How can a small protein cover a surface that mixes greasy side chains, open backbone and charged groups? This site on the phenazine biosynthesis PhzC/PhzF protein from Actinomycetes presents all three to a 64-residue minibinder. Every structure and effect on binding here is computed rather than measured, coming from a model that predicts the complex and scores its interface.

Target sequence: MPTWDEGEFTWIRGRAEWAPGRLLQEYPSPAAVEALTSPPPGDGWLYVWAWQDRAAGCVRTRGFPRRGDGITEDEATGASAVVLTAALGRPLDITQGRGSQILTRLGPDGTVDVGGRVVADD

Starting binder: MRRYRLHVLDVTLRHRGRTYTFRAYVYVDVDDPNVVMPIVTPGGPQSPELQEEVRRAVLEEVRR

Co-folded model of the target and the binder:
């Protein structure tokens, strides 16, 4: 699978079916997402989200993968960003964790492009 | 703002008597190598156990 650059971002094309078991949980506001002090109850890999600016496609997210009997928050989750984008059906500007930015957009044939801000190669 | 360096690697694992290879694309924060954003292409069954094994192997390779 190729990667490609557009500005400061390097993009990867993914599919939601590559990450089965992601559970999307909408919260009423970015403040509600940010106020979580522990992983919310639930089974599976939780990706919580709220609109930060619905018109602009800005969302606030946090990821709580369930691993064995423990949950450790992920600071950035590309696979969950693909799943959320496919579910919402539009490009997103995602802020996850403590400020990880993930850009997404719809690709061809049900794919989703994920972009991360990179430093220049050597 | 987080800036990443992208790593592309293959991870090979044995799972229930079979060998699988996964291609991983891993953004690693240039200022905090514990902050990673992996995207793993399919290379085997979509079981939660295998996905967790792949994730662990990817993170070990990136952080070695």
């Amino acid at each position: 699978m190729p990667t490609w650059d557009e500005g400061e971002f390097t993009w990867i094309r993914g599919r939601a079916e590559w990450a089965p078991g992601r559970l999307l949980q909408e919260y009423p506001s970015p403040a509600a997402v940010e106020a979580l002090t522990s992983p919310p109850p639930g089974d599976g890999w939780l990706y919580v989200w709220a609109w930060q600016d619905r018109a602009a496609g800005c969302v606030r997210t946090r990821g709580f993968p369930r691993r064995g009997d423990g949950i450790t928050e992920d600071e950035a989750t590309g696979a969950s960003a693909v799943v959320l984008t496919a579910a919402l059906g539009r490009p997103l500007d995602i802020t996850q964790g403590r400020g990880s930015q993930i850009l997404t957009r719809l690709g061809p044939d049900g794919t989703v492009d994920v972009g991360g801000r990179v430093v220049a190669d050597d | 703002m987080r800036r990443y360096r992208l790593h592309v690697l293959d991870v090979t694992l044995r799972h229930r008597g079979r060998t699988y290879t996964f291609r991983a694309y891993v953004y690693v924060d240039v200022d905090d190598p514990n902050v990673v954003m992996p995207i793993v292409t399919p290379g085997g069954p979509q079981s939660p156990e295998l996905q967790e094994e792949v994730r662990r192997a990817v993170l070990e390779e990136v952080r070695r």

Initially, the binder's first strand pairs with the backbone of target R117 and V119, its second and third strands lie against target I12, and a loop reaches target W18. Target residues are always labelled as such; all others are the binder's. Each design is made from the incumbent, the best binder so far.

What happens when R3→V, Y27→T, V30→M and I39→Y are made together? The combination is predicted to be severely damaging. In the incumbent, R3 and V30 touch target V119, while the strand residues Y27 and I39 meet target I12. Threonine may leave a gap where the ring was, and tyrosine may crowd position 39, but the model cannot place this binder reliably, so its contacts are unknown.

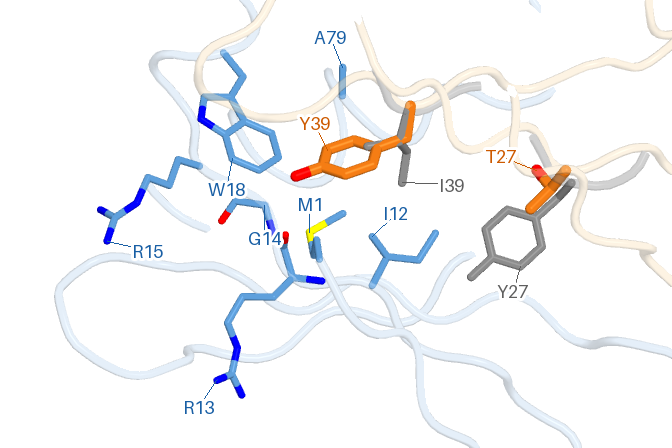
Y27→T and I39→Y are laid onto the earlier pose near target I12, G14 and W18, with old side chains gray, new ones orange and target residues blue. Each close-up shows one of several predicted models, with close polar atoms joined by dashes; the description keeps to bonds found in a majority of the models.

How do R2→E, Y4→F, R5→F and P42→I fare? This design is inferior by the score, and its placement is uncertain. The loop residue R2 had formed a salt bridge with target E75, which glutamate would probably repel. Charge reversal is only one suspect, since Y4, R5 and P42 had rested on target R117, V119 and W18, respectively.

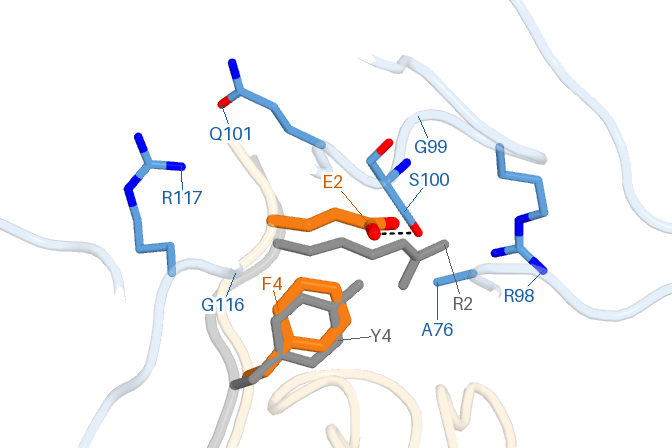
Y4→F and R2→E are shown near target S100, G116 and R117.

What follows from L6→S, Y27→L, I39→V and Q46→S? The design comes out behind in the prediction. L6 had touched target T3, Q46 target P20, and both Y27 and I39 target I12. Every replacement is smaller, suggesting lost packing, though there is no dependable structure to confirm it.

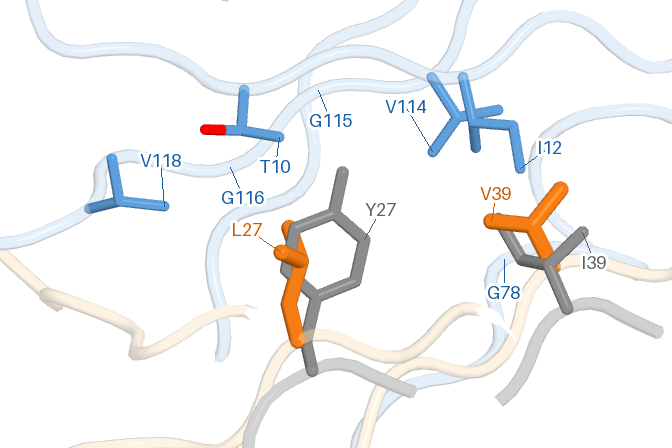
Y27→L and I39→V appear beside target T10, I12 and V114.

Where do the loop mutations M1→Q, R16→G, P42→L and G43→P lead? They are predicted to be advantageous, and all four enter the new incumbent. Q1 hydrogen-bonds to target R117, where methionine only packed. L42 just grazes target W18, but P43 now lies against it, so proline's contact with the indole shifts along by one residue. Position 16 makes no lasting contact either way, while R5 loses its packing on target V119 and Y25 on target M1. The hydrogen bond or a stiffer loop may help, but neither is tested separately.

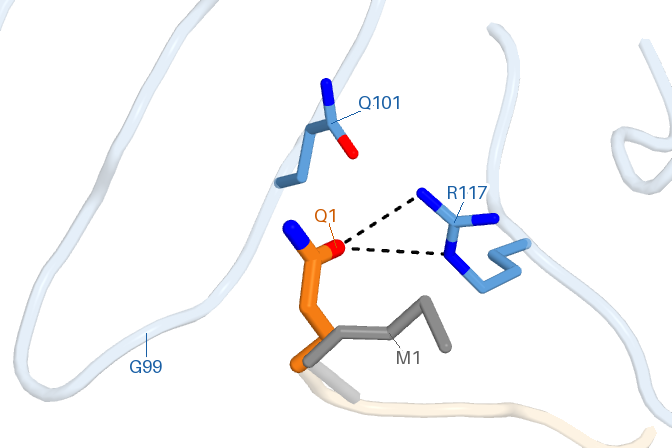
M1→Q is shown with target G99, Q101 and R117.

Do R2→W, Y4→V, V30→K and E52→S help or hurt? The design is far inferior by the score, with no settled binding mode. Tryptophan cannot replace the salt bridge from R2 to target E75, valine offers less surface than Y4 laid on target G116, and lysine brings charge where V30 met target V119. E52 had only brushed target G68, making it a less obvious culprit.

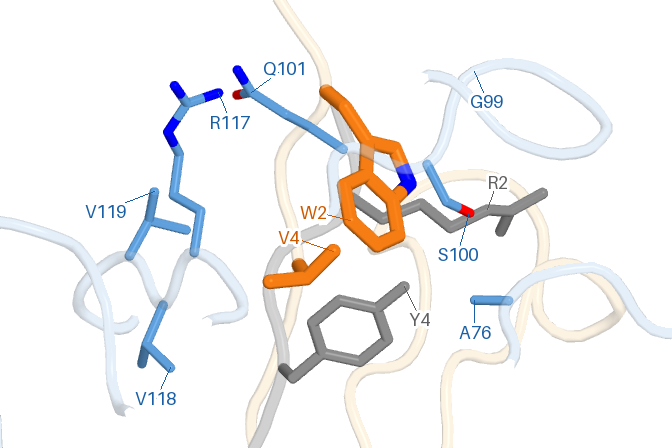
R2→W and Y4→V are drawn near target S100, R117 and V119.

What is the effect of G16→R, Y25→L, T41→F and P43→A? They come out far behind in the prediction. Y25, in the second strand, had covered target T3 and I12, while T41 and P43 lay against target W18. Disturbing either patch could explain why no reliable complex emerges; R16 merely restores the starting residue.

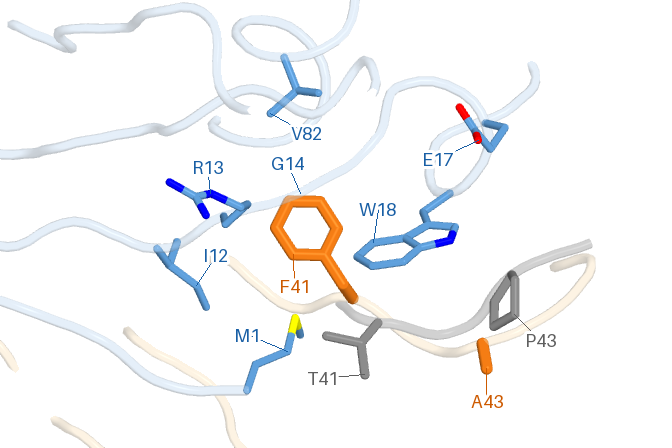
T41→F and P43→A are shown around target E17, W18 and V82.

How does the pair Y4→I and V30→Q compare? It is predicted to be strongly damaging, leaving the binder's position unresolved. Y4 had paired with target R117 and V119 through backbone hydrogen bonds. Isoleucine could in principle keep those, so the loss may lie in the ring's packing on target G116, or in putting polar glutamine against target V119.

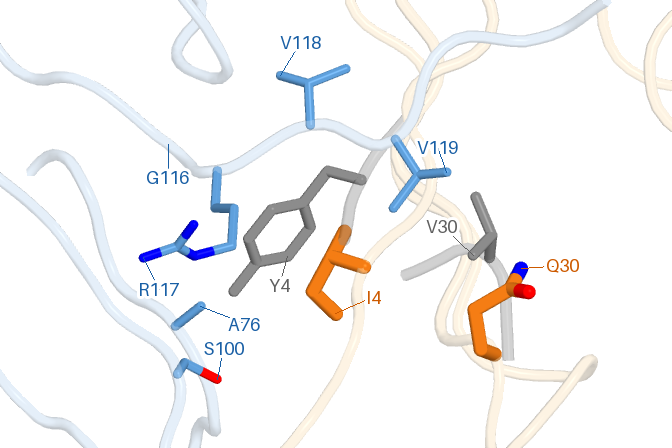
Y4→I and V30→Q appear with target G116, R117 and V119.

What comes of R2→Q, R5→K, L6→R and R55→M? The result is much inferior by the score and yields no trustworthy contacts. Methionine removes a helix charge close to the similarly charged target R67, and R5 had no stable contact to lose. However, glutamine gives up the salt bridge to target E75, and arginine puts charge where L6 packed on target T10, either of which could be costly.

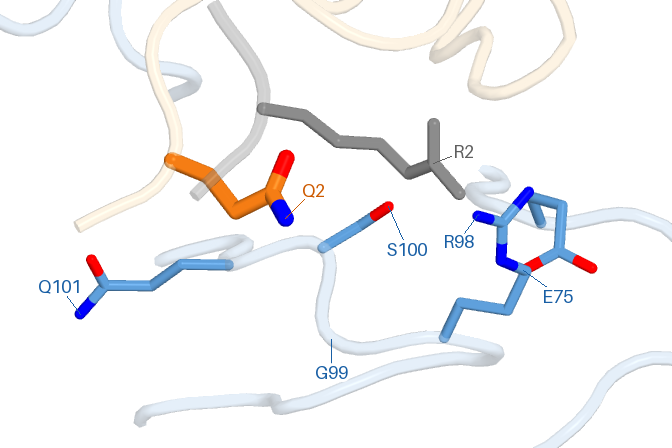
R2→Q is shown beside target E75, G99 and S100.

And if the mutations are Y25→L, Y27→A, M37→L and T41→F? The design falls far behind in the prediction and cannot be placed with confidence. Both tyrosine rings over target I12 disappear, and a bulky ring replaces threonine beside target W18. Branched leucine may also fit poorly where flexible M37 lay along target A76, T77, G78 and I102.

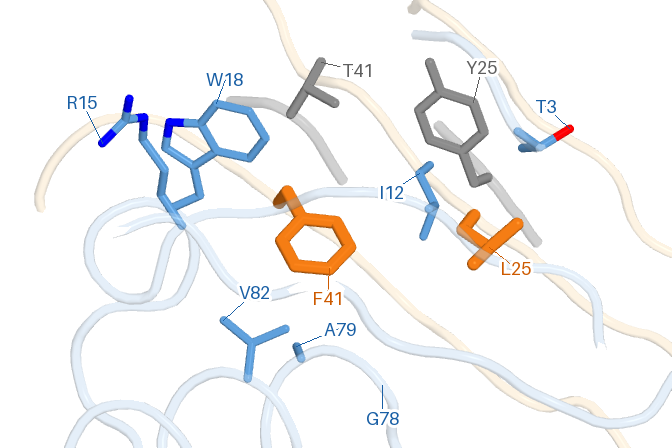
T41→F and Y25→L are drawn with target T3, I12 and W18.

What does Y27→L do alone? It is predicted to be damaging. Tyrosine had hydrogen-bonded to the backbone of target T10 and packed on target I12, G116 and V118; leucine reaches only target G116. Q51 gains a hydrogen bond to the backbone of target P20, but R3, I39 and T41 lose packing on target R117, G78 and W18, respectively. In this setting, the smaller side chain seems to loosen the wider interface.

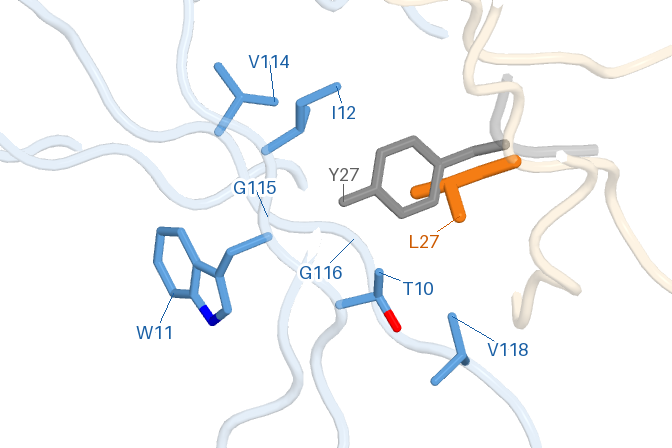
Y27→L is shown among target T10, I12, G116 and V118.

What about Y27→F? It is predicted to be tolerated, scoring about level, and the incumbent stays. Phenylalanine loses the hydrogen bond but packs on target T10, I12, G116 and V118, and Q51 again bonds to target P20. Tyrosine's contribution here therefore appears to come more from its ring than its hydroxyl.

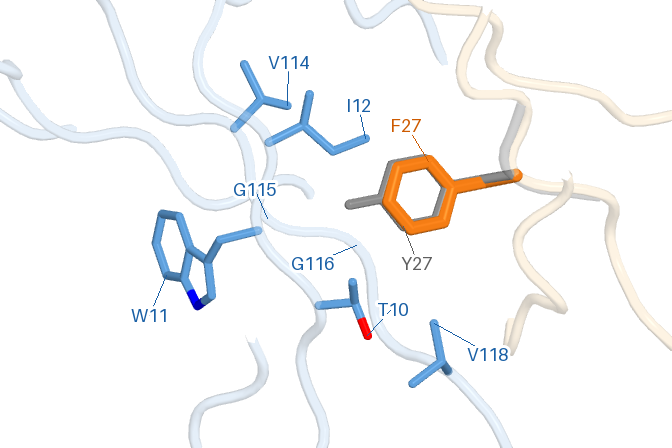
Y27→F is shown among target T10, I12, G116 and V118.

How does Y25→L fare by itself? It is far inferior by the score, and no convincing complex forms. Leucine cannot reproduce tyrosine's hydrogen bond to the backbone of target M1 or lay a flat ring on target T3 and I12. Which matters more is unclear, but this mutation could account for the poor showing of both earlier designs containing it.

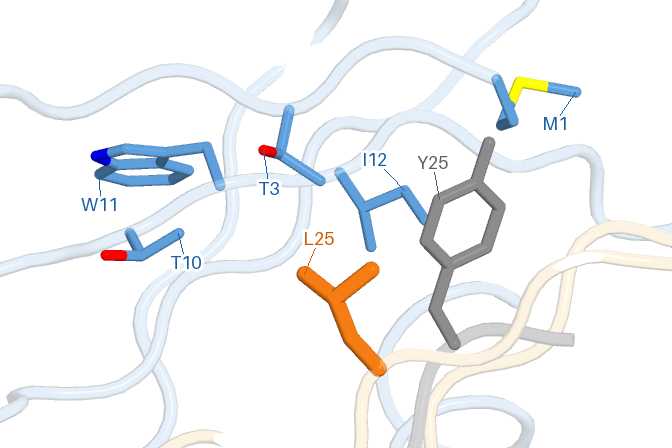
Y25→L appears near target M1, T3 and I12.

What happens when Y27→L is combined with T41→E? The pair comes out ahead in the prediction, and both mutations are carried forward. L27 now packs on target T10 and I12, without tyrosine's hydrogen bond, while E41 touches target W18 as threonine did. L6 also gains contact with target I12, and I39 with target W18. Since Y27→L alone was behind, T41→E makes the difference in this pairing. It may let the sheet settle differently, though its own contact does not reveal how.

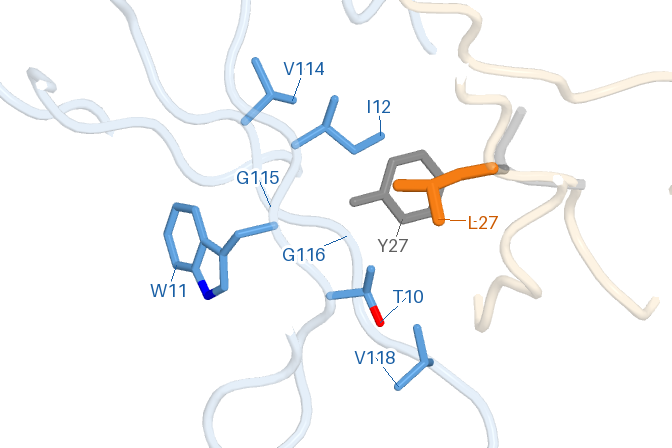
Y27→L is drawn with target T10, I12 and V114.

Where do Y4→R and I39→M leave the binder? They are predicted to be very damaging, and its placement becomes uncertain. Arginine replaces the ring on target G116 and may be repelled by target R117. Methionine, although hydrophobic, may lack the compact shape that let I39 fit against target I12, W18 and G78.

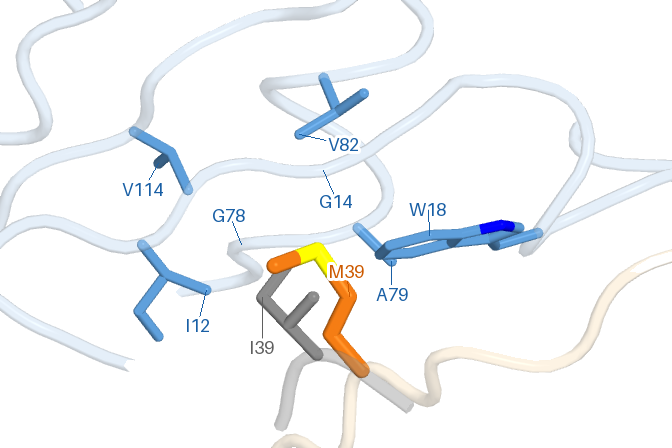
I39→M is shown beside target I12, W18 and G78.

How do the strand mutations L27→V and V36→A perform? They land far behind in the prediction, without a reliable structure. Valine may be too short to reach target T10 and I12 as L27 did. V36 had scarcely met target A76, but alanine favors strands less and could weaken the binder's own sheet.

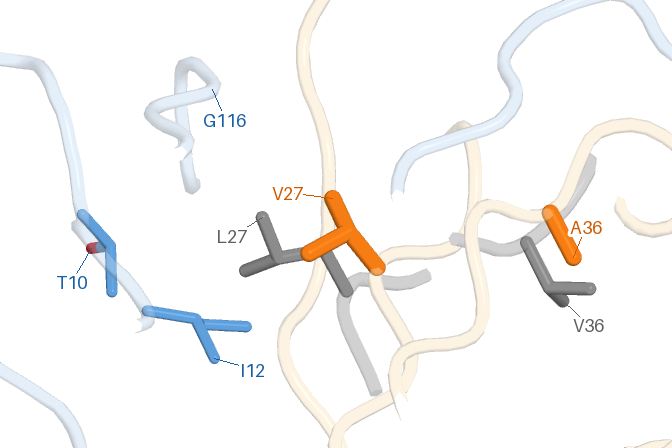
L27→V and V36→A appear with target T10, I12 and G116.

What does S47→T change? The design is superior by the score and becomes the incumbent. Neither serine nor threonine at this loop position keeps contact with the target, so the contacts do not explain the gain. The added methyl group might steady the loop.

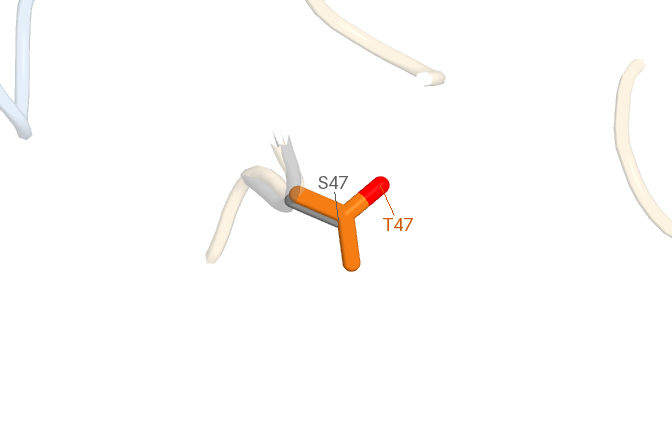
S47→T is shown with no target residue close enough to draw.

What results from R5→L with R55→M? The pair is predicted to be heavily damaging. L5 packs on target V119 and D121, whereas arginine only skimmed target V119. M55 touches target W45, whereas R55 lay against the like-charged target R67. These contacts look favorable and do not explain the loss; perhaps the arginines support the binder's fold or orientation.

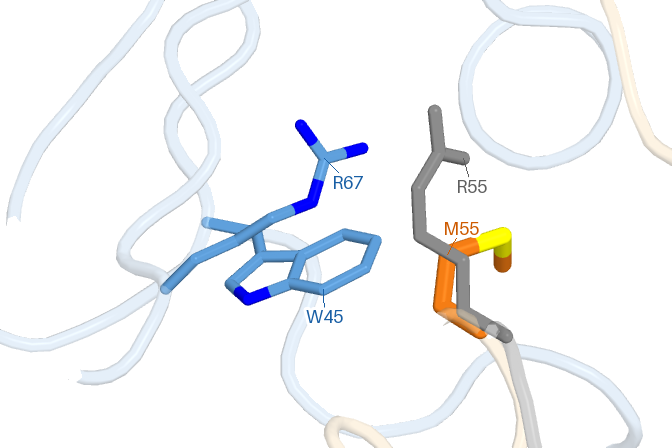
R55→M is drawn with target W45 and R67.

The best design overall carries M1→Q, R16→G, Y27→L, T41→E, P42→L, G43→P and S47→T. It is far superior to the start by the score, and its interface is predicted with confidence.

Its sequence is: QRRYRLHVLDVTLRHGGRTYTFRAYVLVDVDDPNVVMPIVELPGPQTPELQEEVRRAVLEEVRR

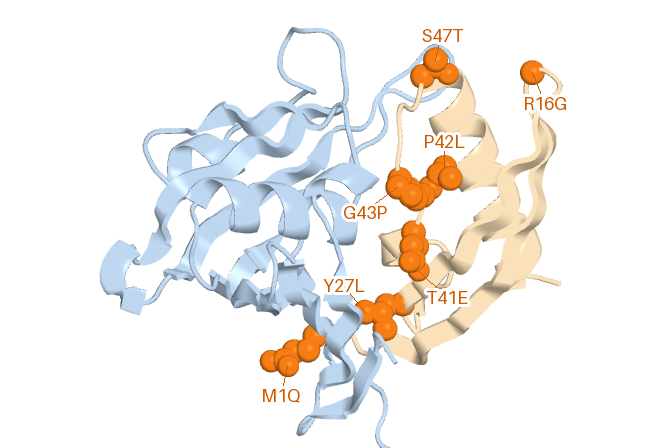
The whole final complex is shown with the target pale blue, the binder pale orange and side chains that differ from the start as orange spheres.

For this target, the predictions favor a sheet that pairs with the backbone of target R117 and V119 through Y4 and surrounds target I12 with L6, Y25, L27 and I39. The clearest single preference is for tyrosine over leucine at position 25. Position 27 accepts tyrosine or phenylalanine, while leucine comes out ahead only alongside E41. Around this core, the favored design lays M37 along target A76 to G78, V30 on target V119, and E41 and P43 on target W18. It also pairs positive R2 with target E75 and has threonine at position 47, away from the interface.

The predictions disfavor very small residues at position 27, polar replacements for L6 or V30, and replacing R2, Y4 or I39, though this evidence comes only from combined mutations. They also favor keeping R5 and R55 over making both hydrophobic, even when that adds packing and removes an apparent charge clash.